# Shaping a minibinder against a secreted chitinase

The target is a secreted chitinase from Gammaproteobacteria, possibly a single domain of it: MRAPEYTYSNFLKAIGKFPAVCGTYTDGRDSNAICRKTLATMFAHFAQETGGHESWRDIPEWRQALVYLREVGWTEGQKGGYNGECNPDVWQGQTWPCGKDKDGDFLSYFGRGAKQLSYNYNYGPFSDAMYGDVRPLLDKPELVADTWMNLASAVFFFVYPQPPKPSMLHVIDGTWQPNDPR

The starting design is a 66-residue minibinder: MAEFMKYYPLFTYGDKFSEEEKEEIKKQLKSSLDEMEEIAKEQNAPDSAKRLIKVARDAVKEKLGD

The two are predicted to dock like this:
């Protein structure tokens, strides 16, 4: 059974928030061909991240896609995990200070949404992109699953590079080119 | 939006579908695209979302026919 929170409305809002997806190239690149490939690649990633991977079943992986809104084995309010980089002595904890629960324990930034967004160092940048502030999603990571951000987070990371890695959009549209290993 | 996910295997796995399956996939994708177009109008969606819908519709027509 697929998660009902993955809606066309949320998908279109997510695309609209990040208009580089299926945008127009004015330098001679074929905008429509890039858009076709972008769509197929994006949905392949959604299927890989959110589907059941029971290869023994005769159900193809794409029919199993969009099943998991939250990482398997995790529920909201569960303590521990995905917060080791909340440590104030490491740059990730200093740059993206984690939120805490009522007991003073760091929140868990387990996989949520179509990208299975994980760790404070991914929730923070996404929060900043959405709100101009790292606090909203570091303090309430459940919003990445419970709202249209279940798809917006996936689109954000498809478009924005995570150095040293390029974004998938830049691989598809030729902005990033494989270089010598140096 | 599970039905629209069929877009990706149509263009990734080659021609793995029977003619009956292709006809059903075409029907489902057209219905999904019609629904997305309606929602895009309701949301006053930006041009990038409208282009995505148009490009997907054209790709389905090219692959599976009208």
């Amino acid at each position: 059974m697929r998660a009902p929170e993955y809606t066309y409305s949320n998908f279109l809002k997510a695309i609209g928030k990040f208009p580089a997806v299926c945008g127009t190239y004015t330098d001679g690149r074929d905008s429509n061909a890039i858009c076709r490939k972008t769509l197929a690649t994006m949905f392949a990633h959604f299927a890989q991240e959110t589907g059941g991977h029971e290869s023994w079943r005769d159900i193809p992986e794409w029919r199993q896609a969009l099943v998991y809104l939250r990482e398997v084995g995790w529920t909201e309010g569960q303590k521990g995990g995905y917060n080791g980089e909340c440590n104030p002595d490491v740059w990730q904890g200093q740059t993206w200070p984690c939120g805490k629960d009522k007991d003073g324990d760091f929140l868990s930034y387990f996989g949520r949404g179509a990208k299975q967004l994980s760790y404070n160092y991914n929730y923070g940048p996404f929060s900043d992109a959405m709100y101009g502030d790292v606090r909203p999603l570091l303090d309430k990571p459940e919003l990445v699953a419970d709202t249209w951000m279940n798809l917006a987070s996936a689109v954000f990371f498809f478009v924005y590079p995570q150095p040293p890695k390029p974004s998938m959009l830049h691989v598809i549209d030729g902005t990033w080119q494989p270089n010598d290993p140096r | 939006m599970a039905e629209f996910m069929k877009y990706y295997p149509l263009f990734t796995y080659g021609d793995k579908f029977s003619e009956e399956e292709k006809e059903e996939i075409k029907k489902q994708l057209k219905s999904s695209l019609d629904e997305m177009e309606e929602i895009a109008k309701e949301q006053n969606a930006p041009d990038s979302a409208k282009r995505l819908i148009k490009v997907a519709r054209d790709a389905v027509k090219e692959k599976l026919g009208d």

The site is mostly helical. The binder's N-terminus and first helix lie against target Leu39, Phe43 and Trp62. Its second helix covers target Tyr8 and Leu12, and its third runs past target Ile15, Pro19, Cys22 and Arg36.

All structures and outcomes here are computed predictions, not laboratory measurements. Each candidate is built on the template, the best design so far, and compared with it.

## The first and third helices

The first candidate has isoleucine in place of Met1, phenylalanine in place of Tyr7 and phenylalanine in place of Leu52. Binder Met1 forms a backbone hydrogen bond with target Tyr6, Tyr7 touches target Leu39, Ala40 and Phe43, and Leu52 sits among target Phe11, Ile15, Cys22 and Leu39.

This variant is dropped, as it is predicted to bind worse. Ile1 lacks the hydrogen bond, Phe7 keeps only target Leu39, and Phe52 trades target Ile15 for Phe43. Thinner packing near the binder's N-terminus may be the cost.

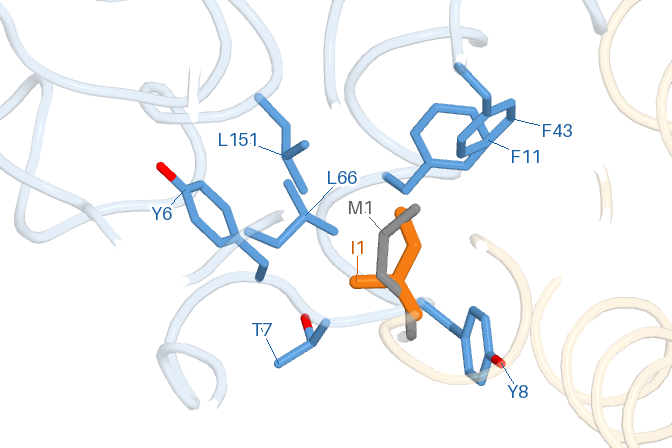
Isoleucine in place of binder Met1 near target Tyr6, Tyr8 and Phe11, with the old side chain gray, the new one orange and the target's residues blue. Each close-up shows one of several predicted models, with close polar atoms joined by dashes; the text counts only contacts that most of the models share.

Next come leucine in place of Phe17, which rests on target Trp62, and lysine in place of Ala56, which grazes target Leu39. For this binder, the pair is predicted to hinder binding. Lys56 lies against Leu39, but Leu17 has no steady contact. Either the lost aromatic contact or a charge beside a nonpolar patch could be responsible.

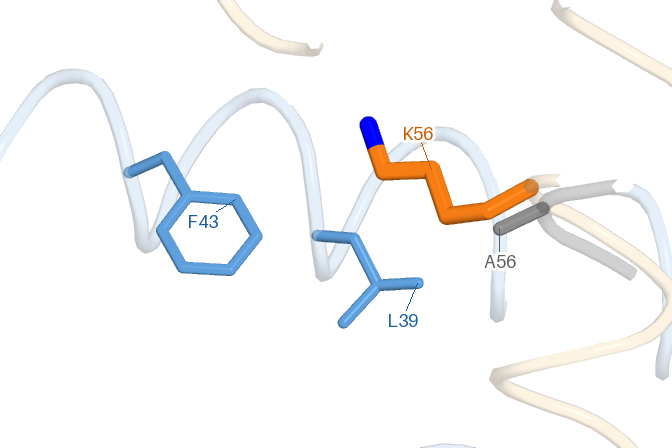
Lysine in place of binder Ala56, near target Leu39 and Phe43.

Another candidate puts glutamate in place of binder Tyr8, which touches target Phe43, Ala44, Ala47 and Trp62, and alanine in place of Ser48, which touches target Pro19. The predicted call is improved binding, so this becomes the template. Glu8 meets target Ala40, Phe43 and Ala44, while Ala48 stays on Pro19. A methyl group may suit that proline ring better than a hydroxyl, though neither change is tested alone.

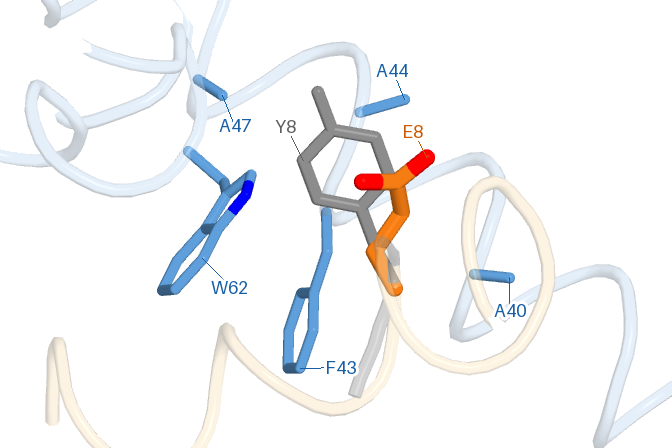
Glutamate in place of binder Tyr8, near target Ala40, Phe43, Ala44 and Trp62.

Now consider phenylalanine in place of Met5 and arginine in place of Lys6. The methionine nestles among target Phe43, Phe46, Ala47 and Leu66, and the lysine lies on target Trp62. With these changes, the complex is expected to form less readily. Phe5 loses Ala47, and Arg6 only brushes Trp62. A flexible methionine may fit this hollow better than a rigid ring.

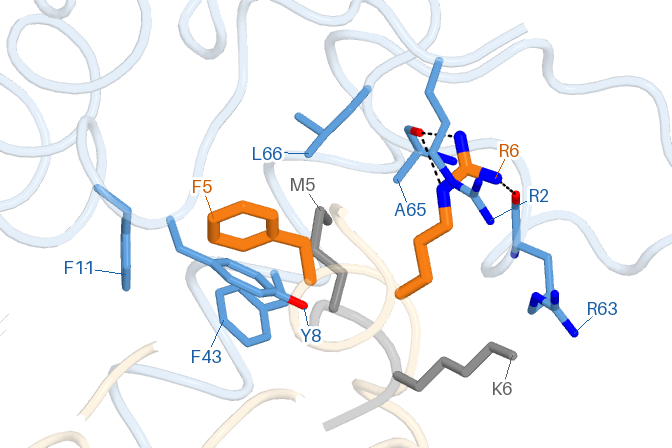
Phenylalanine and arginine in place of binder Met5 and Lys6, near target Phe43, Ala65 and Leu66.

The next candidate combines tryptophan in place of Pro9, arginine in place of Ala49 and isoleucine in place of Leu52. The proline touches target Trp62, the alanine grazes target Leu12 and Ile15, and the leucine occupies the patch around target Phe11.

This variant is dropped, with far worse predicted binding. Trp9 still meets Trp62, and Arg49 hydrogen-bonds to the backbone of target Leu12. However, Ile52 loses target Phe11 and binder Ile53 leaves Leu12, suggesting that the third helix sits less snugly.

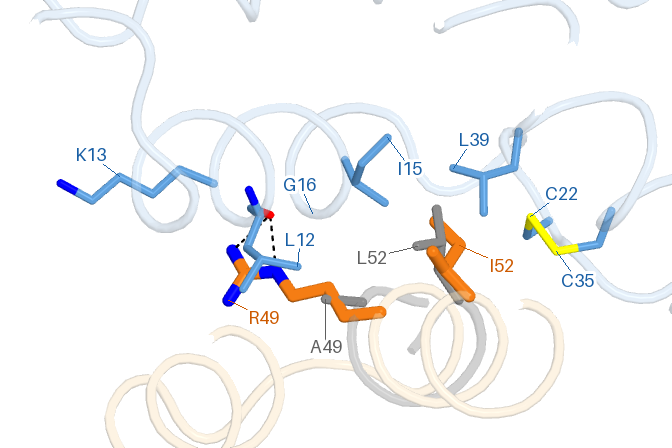
Isoleucine and arginine in place of binder Leu52 and Ala49, near target Leu12, Ile15 and Cys22.

## Around target Trp62 and Pro19

Take phenylalanine in place of Ala2, which touches target Arg2, together with tyrosine in place of Glu8, which lies on target Ala40, Phe43 and Ala44. For this binder, the pair is predicted to help binding, and both changes enter the template.

Phe2 reaches target Arg63 as well as Arg2, and the restored tyrosine regains target Trp62. Added aromatic surface is a plausible reason. Since improved candidates have both removed and restored this tyrosine, its own contribution is unresolved.

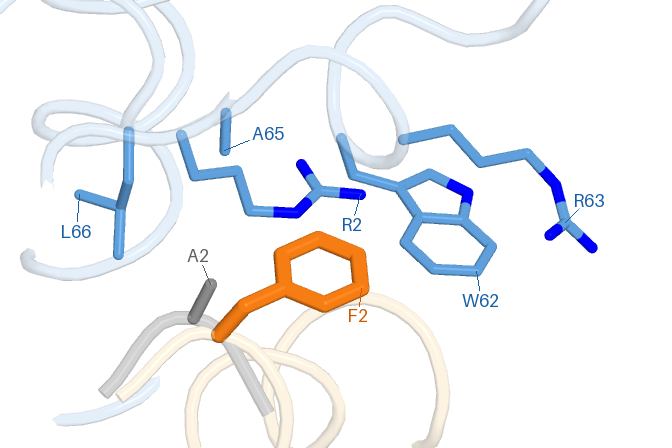
Phenylalanine in place of binder Ala2, near target Arg2 and Arg63.

The following candidate carries methionine in place of Thr12, leucine in place of Phe17 and isoleucine in place of Ala48. The threonine has no steady partner, the phenylalanine touches target Trp62, and the alanine touches target Pro19. Predicted binding is improved relative to the template, and all three changes are carried forward.

Met12 reaches target Ala40, Thr41 and Ala44, Ile48 spreads across target Ile15, Pro19 and Cys22, and Leu17 this time keeps Trp62. The larger nonpolar side chains at 12 and 48 probably fill unused space. Leu17 also appeared in a weaker candidate, a reminder that a group's outcome does not describe each member.

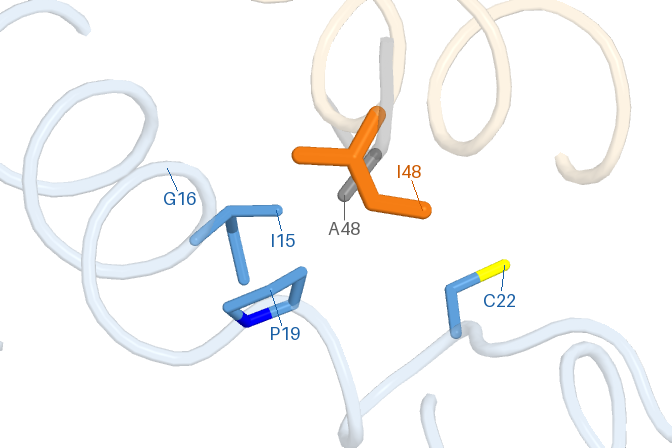
Isoleucine in place of binder Ala48, near target Ile15, Pro19 and Cys22.

On this template, try tyrosine in place of Pro9, which touches target Trp62, and glutamate in place of Met12, which covers target Ala40, Thr41 and Ala44. The complex is then expected to form far less readily. Tyr9 meets target Ile59 instead, and Glu12 finds no lasting partner. A carboxylate probably suits the alanine-rich surface poorly, though leaving Trp62 may also matter.

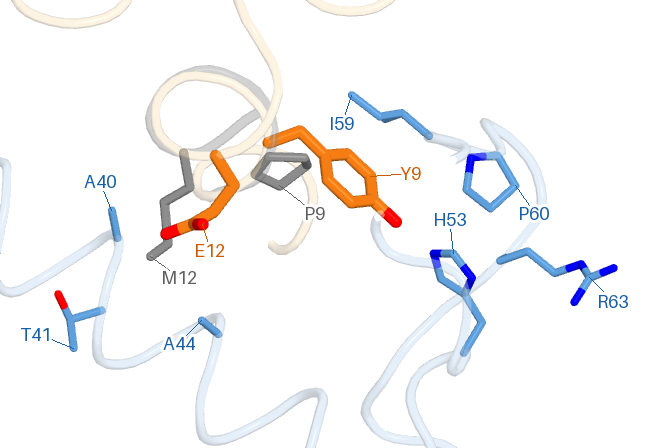
Glutamate and tyrosine in place of binder Met12 and Pro9, near target Ala40, Thr41, Ala44 and Ile59.

Next are phenylalanine in place of Tyr13 and tyrosine in place of Leu17, replacing two residues that touch target Trp62. This variant is dropped, being predicted to bind far worse. Phe13 lies on target Ala40 and Thr41, and Tyr17 makes no steady contact. The likely cost is that both positions stop covering the tryptophan.

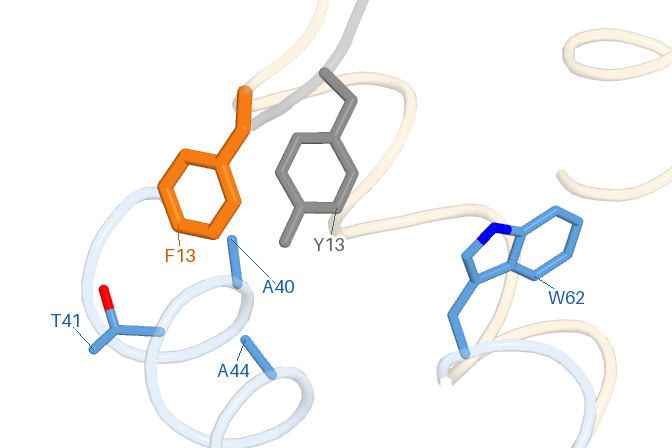
Phenylalanine in place of binder Tyr13, near target Ala40, Thr41 and Trp62.

Another candidate has glutamate in place of Tyr7, methionine in place of Leu17 and leucine in place of Ile48. The tyrosine hydrogen-bonds to the backbone of target Arg36 and lies on target Leu39, Ala40 and Phe43. Leu17 touches target Trp62, and Ile48 spans target Ile15, Pro19 and Cys22.

Together these changes are predicted to hinder binding greatly. Glu7 only skims Trp62, Met17 has no steady contact, and Leu48 loses Ile15. All three give up nonpolar packing, so the damage may be shared.

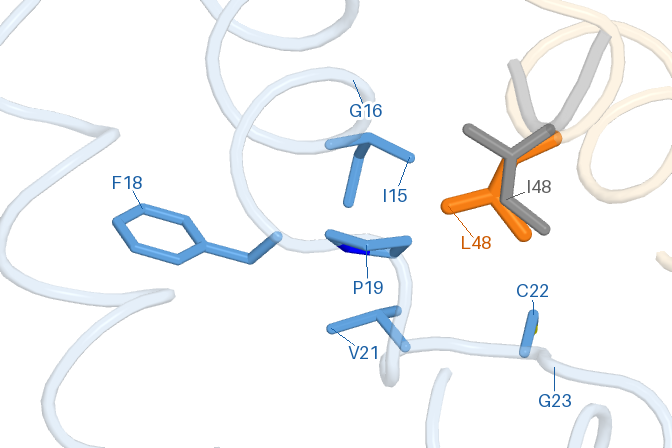
Leucine in place of binder Ile48, near target Ile15, Pro19 and Cys22.

## The polar rim and the patch around target Leu12

This candidate puts tyrosine in place of Lys6, leucine in place of binder Ala40 and glutamate in place of Arg51. The lysine rests on target Trp62, close to the like charges of target Arg2 and Arg63, and the alanine grazes target Leu12. The arginine hydrogen-bonds to target Asn32 and the backbone of Cys22 and Gly23.

The predicted call is greatly weakened binding. Tyr6 touches target Ala47 and Leu40 reaches Leu12, but Glu51 loses hold and the binder shifts position. Glutamate cannot donate hydrogen bonds to backbone carbonyls as arginine can, which may explain part of the loss.

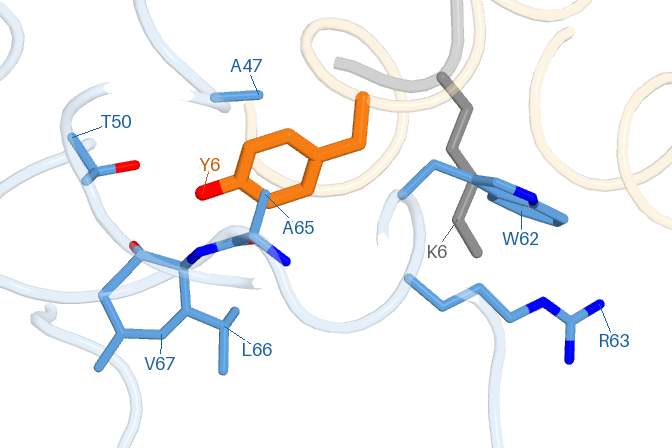
Tyrosine in place of binder Lys6, near target Ala47, Trp62 and Arg63.

Now take isoleucine in place of binder Phe11, which grazes target Ala40, and isoleucine in place of Ala49, which touches target Leu12. With these changes, the complex is expected to form far less readily. Ile11 has no steady partner, while Ile49 adds target Ile15. Farther away, binder Phe2 and Phe4 lose contacts. The local contacts do not explain so large a decline.

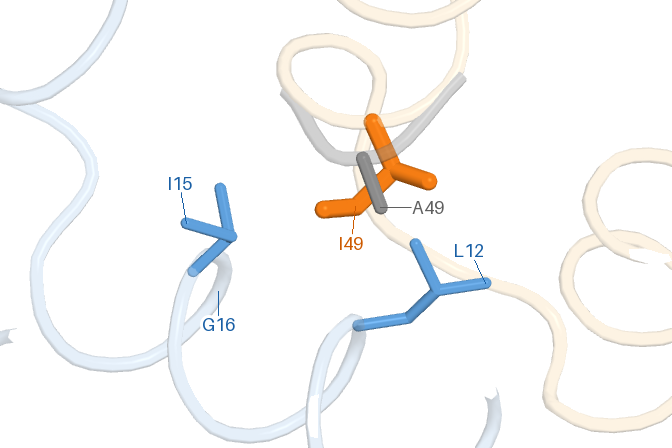
Isoleucine in place of binder Ala49, near target Leu12, Ile15 and Gly16.

Next come glycine in place of Glu3, which forms a salt bridge with target Arg2, and threonine in place of Asp58, which brushes target Arg36. This variant is dropped for worse predicted binding. Gly3 keeps a backbone hydrogen bond to target Tyr8 but loses the salt bridge, and Thr58 makes no steady contact. The missing charge pair may matter, as may glycine's tendency to loosen a helix.

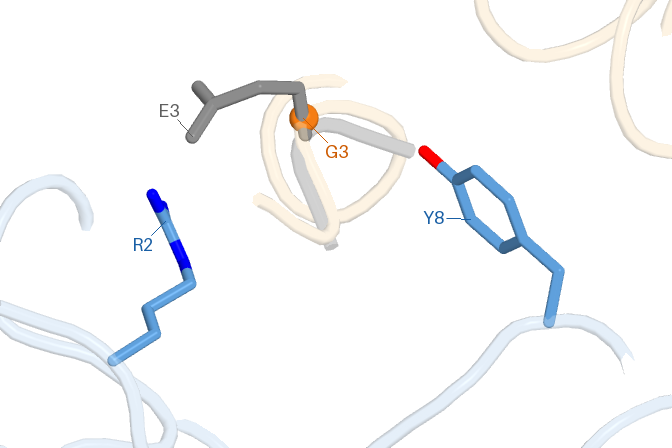
Glycine in place of binder Glu3, near target Arg2 and Tyr8.

## Around target Tyr8 and Phe11

Consider arginine in place of Glu35, which lies on target Tyr8, and tryptophan in place of Leu52, which touches target Phe11, Ile15 and Cys22. For this binder, the pair is predicted to hinder binding severely.

Arg35 stays on target Tyr8, and Trp52 adds target Leu12, Leu39 and Phe43. Yet the binder shifts, and its Phe4 loses target Tyr8. The bulky ring may act as a wedge, gaining contacts locally while displacing others.

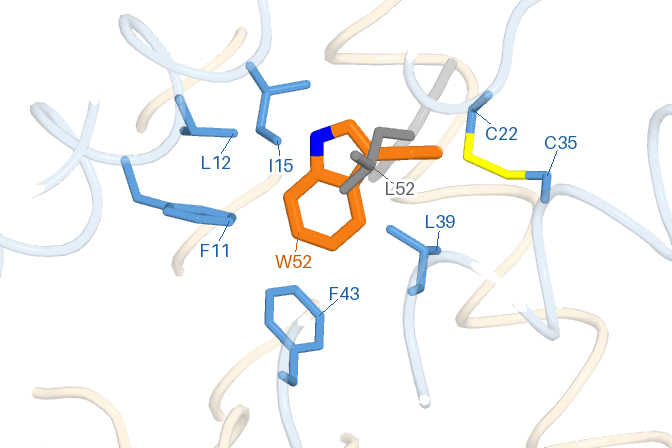
Tryptophan in place of binder Leu52, near target Phe11, Ile15, Leu39 and Phe43.

Another candidate has alanine in place of Phe2 and proline in place of Met12. In the template, Phe2 sits among target Tyr6, Thr7, Tyr8, Phe11, Phe43 and Leu66, while Met12 covers target Ala40, Thr41 and Ala44.

Predicted binding is greatly weakened relative to the template. Ala2 touches only target Arg2 and Leu66, and Pro12 has no steady contact. Lost packing at both positions is the likely cause, and proline may also distort the first helix.

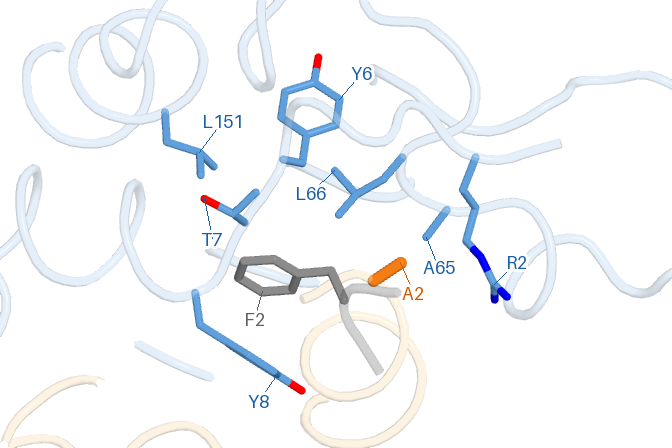
Alanine in place of binder Phe2, near target Arg2, Tyr6, Tyr8 and Leu66.

## The whole interface

The best design has phenylalanine in place of Ala2, methionine in place of Thr12, leucine in place of Phe17 and isoleucine in place of Ser48. It is predicted to bind far better than the starting design, through a confidently modelled interface.

Its sequence is: MFEFMKYYPLFMYGDKLSEEEKEEIKKQLKSSLDEMEEIAKEQNAPDIAKRLIKVARDAVKEKLGD

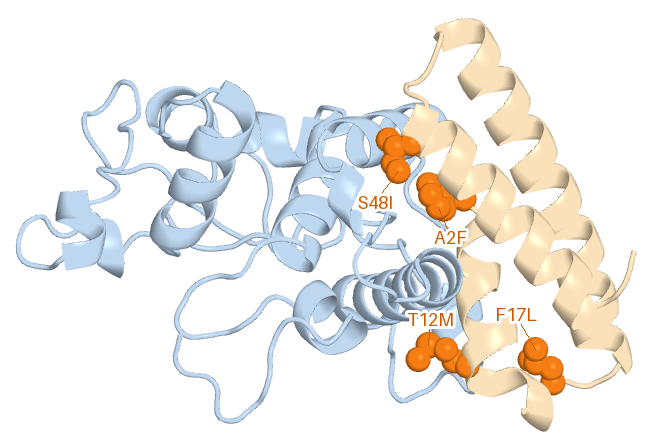
The final complex, with the target pale blue, the binder pale orange and the side chains that differ from the start as orange spheres.

Against this target, the predictions favor well-fitted nonpolar packing, although every change was tested alongside others. Around target Phe43, they favor aromatic residues at binder positions 2, 4 and 7, with tyrosine at 7, and flexible methionines at 5 and 12. Target Trp62 is best kept covered, here by binder Tyr8, Pro9, Tyr13 and Leu17. On the third helix, isoleucine at 48, a small alanine at 49 and leucine at 52 suit the surface from target Phe11 to Cys22.

At the rim, the predictions favor keeping binder Arg51 as a hydrogen-bond donor and Glu3 opposite target Arg2. They argue against glutamate at binder positions 7, 12 or 51, proline at 12, and extra bulk at 9, 49 or 52. A larger side chain appears useful only where it fills empty space without unseating the rest of the binder.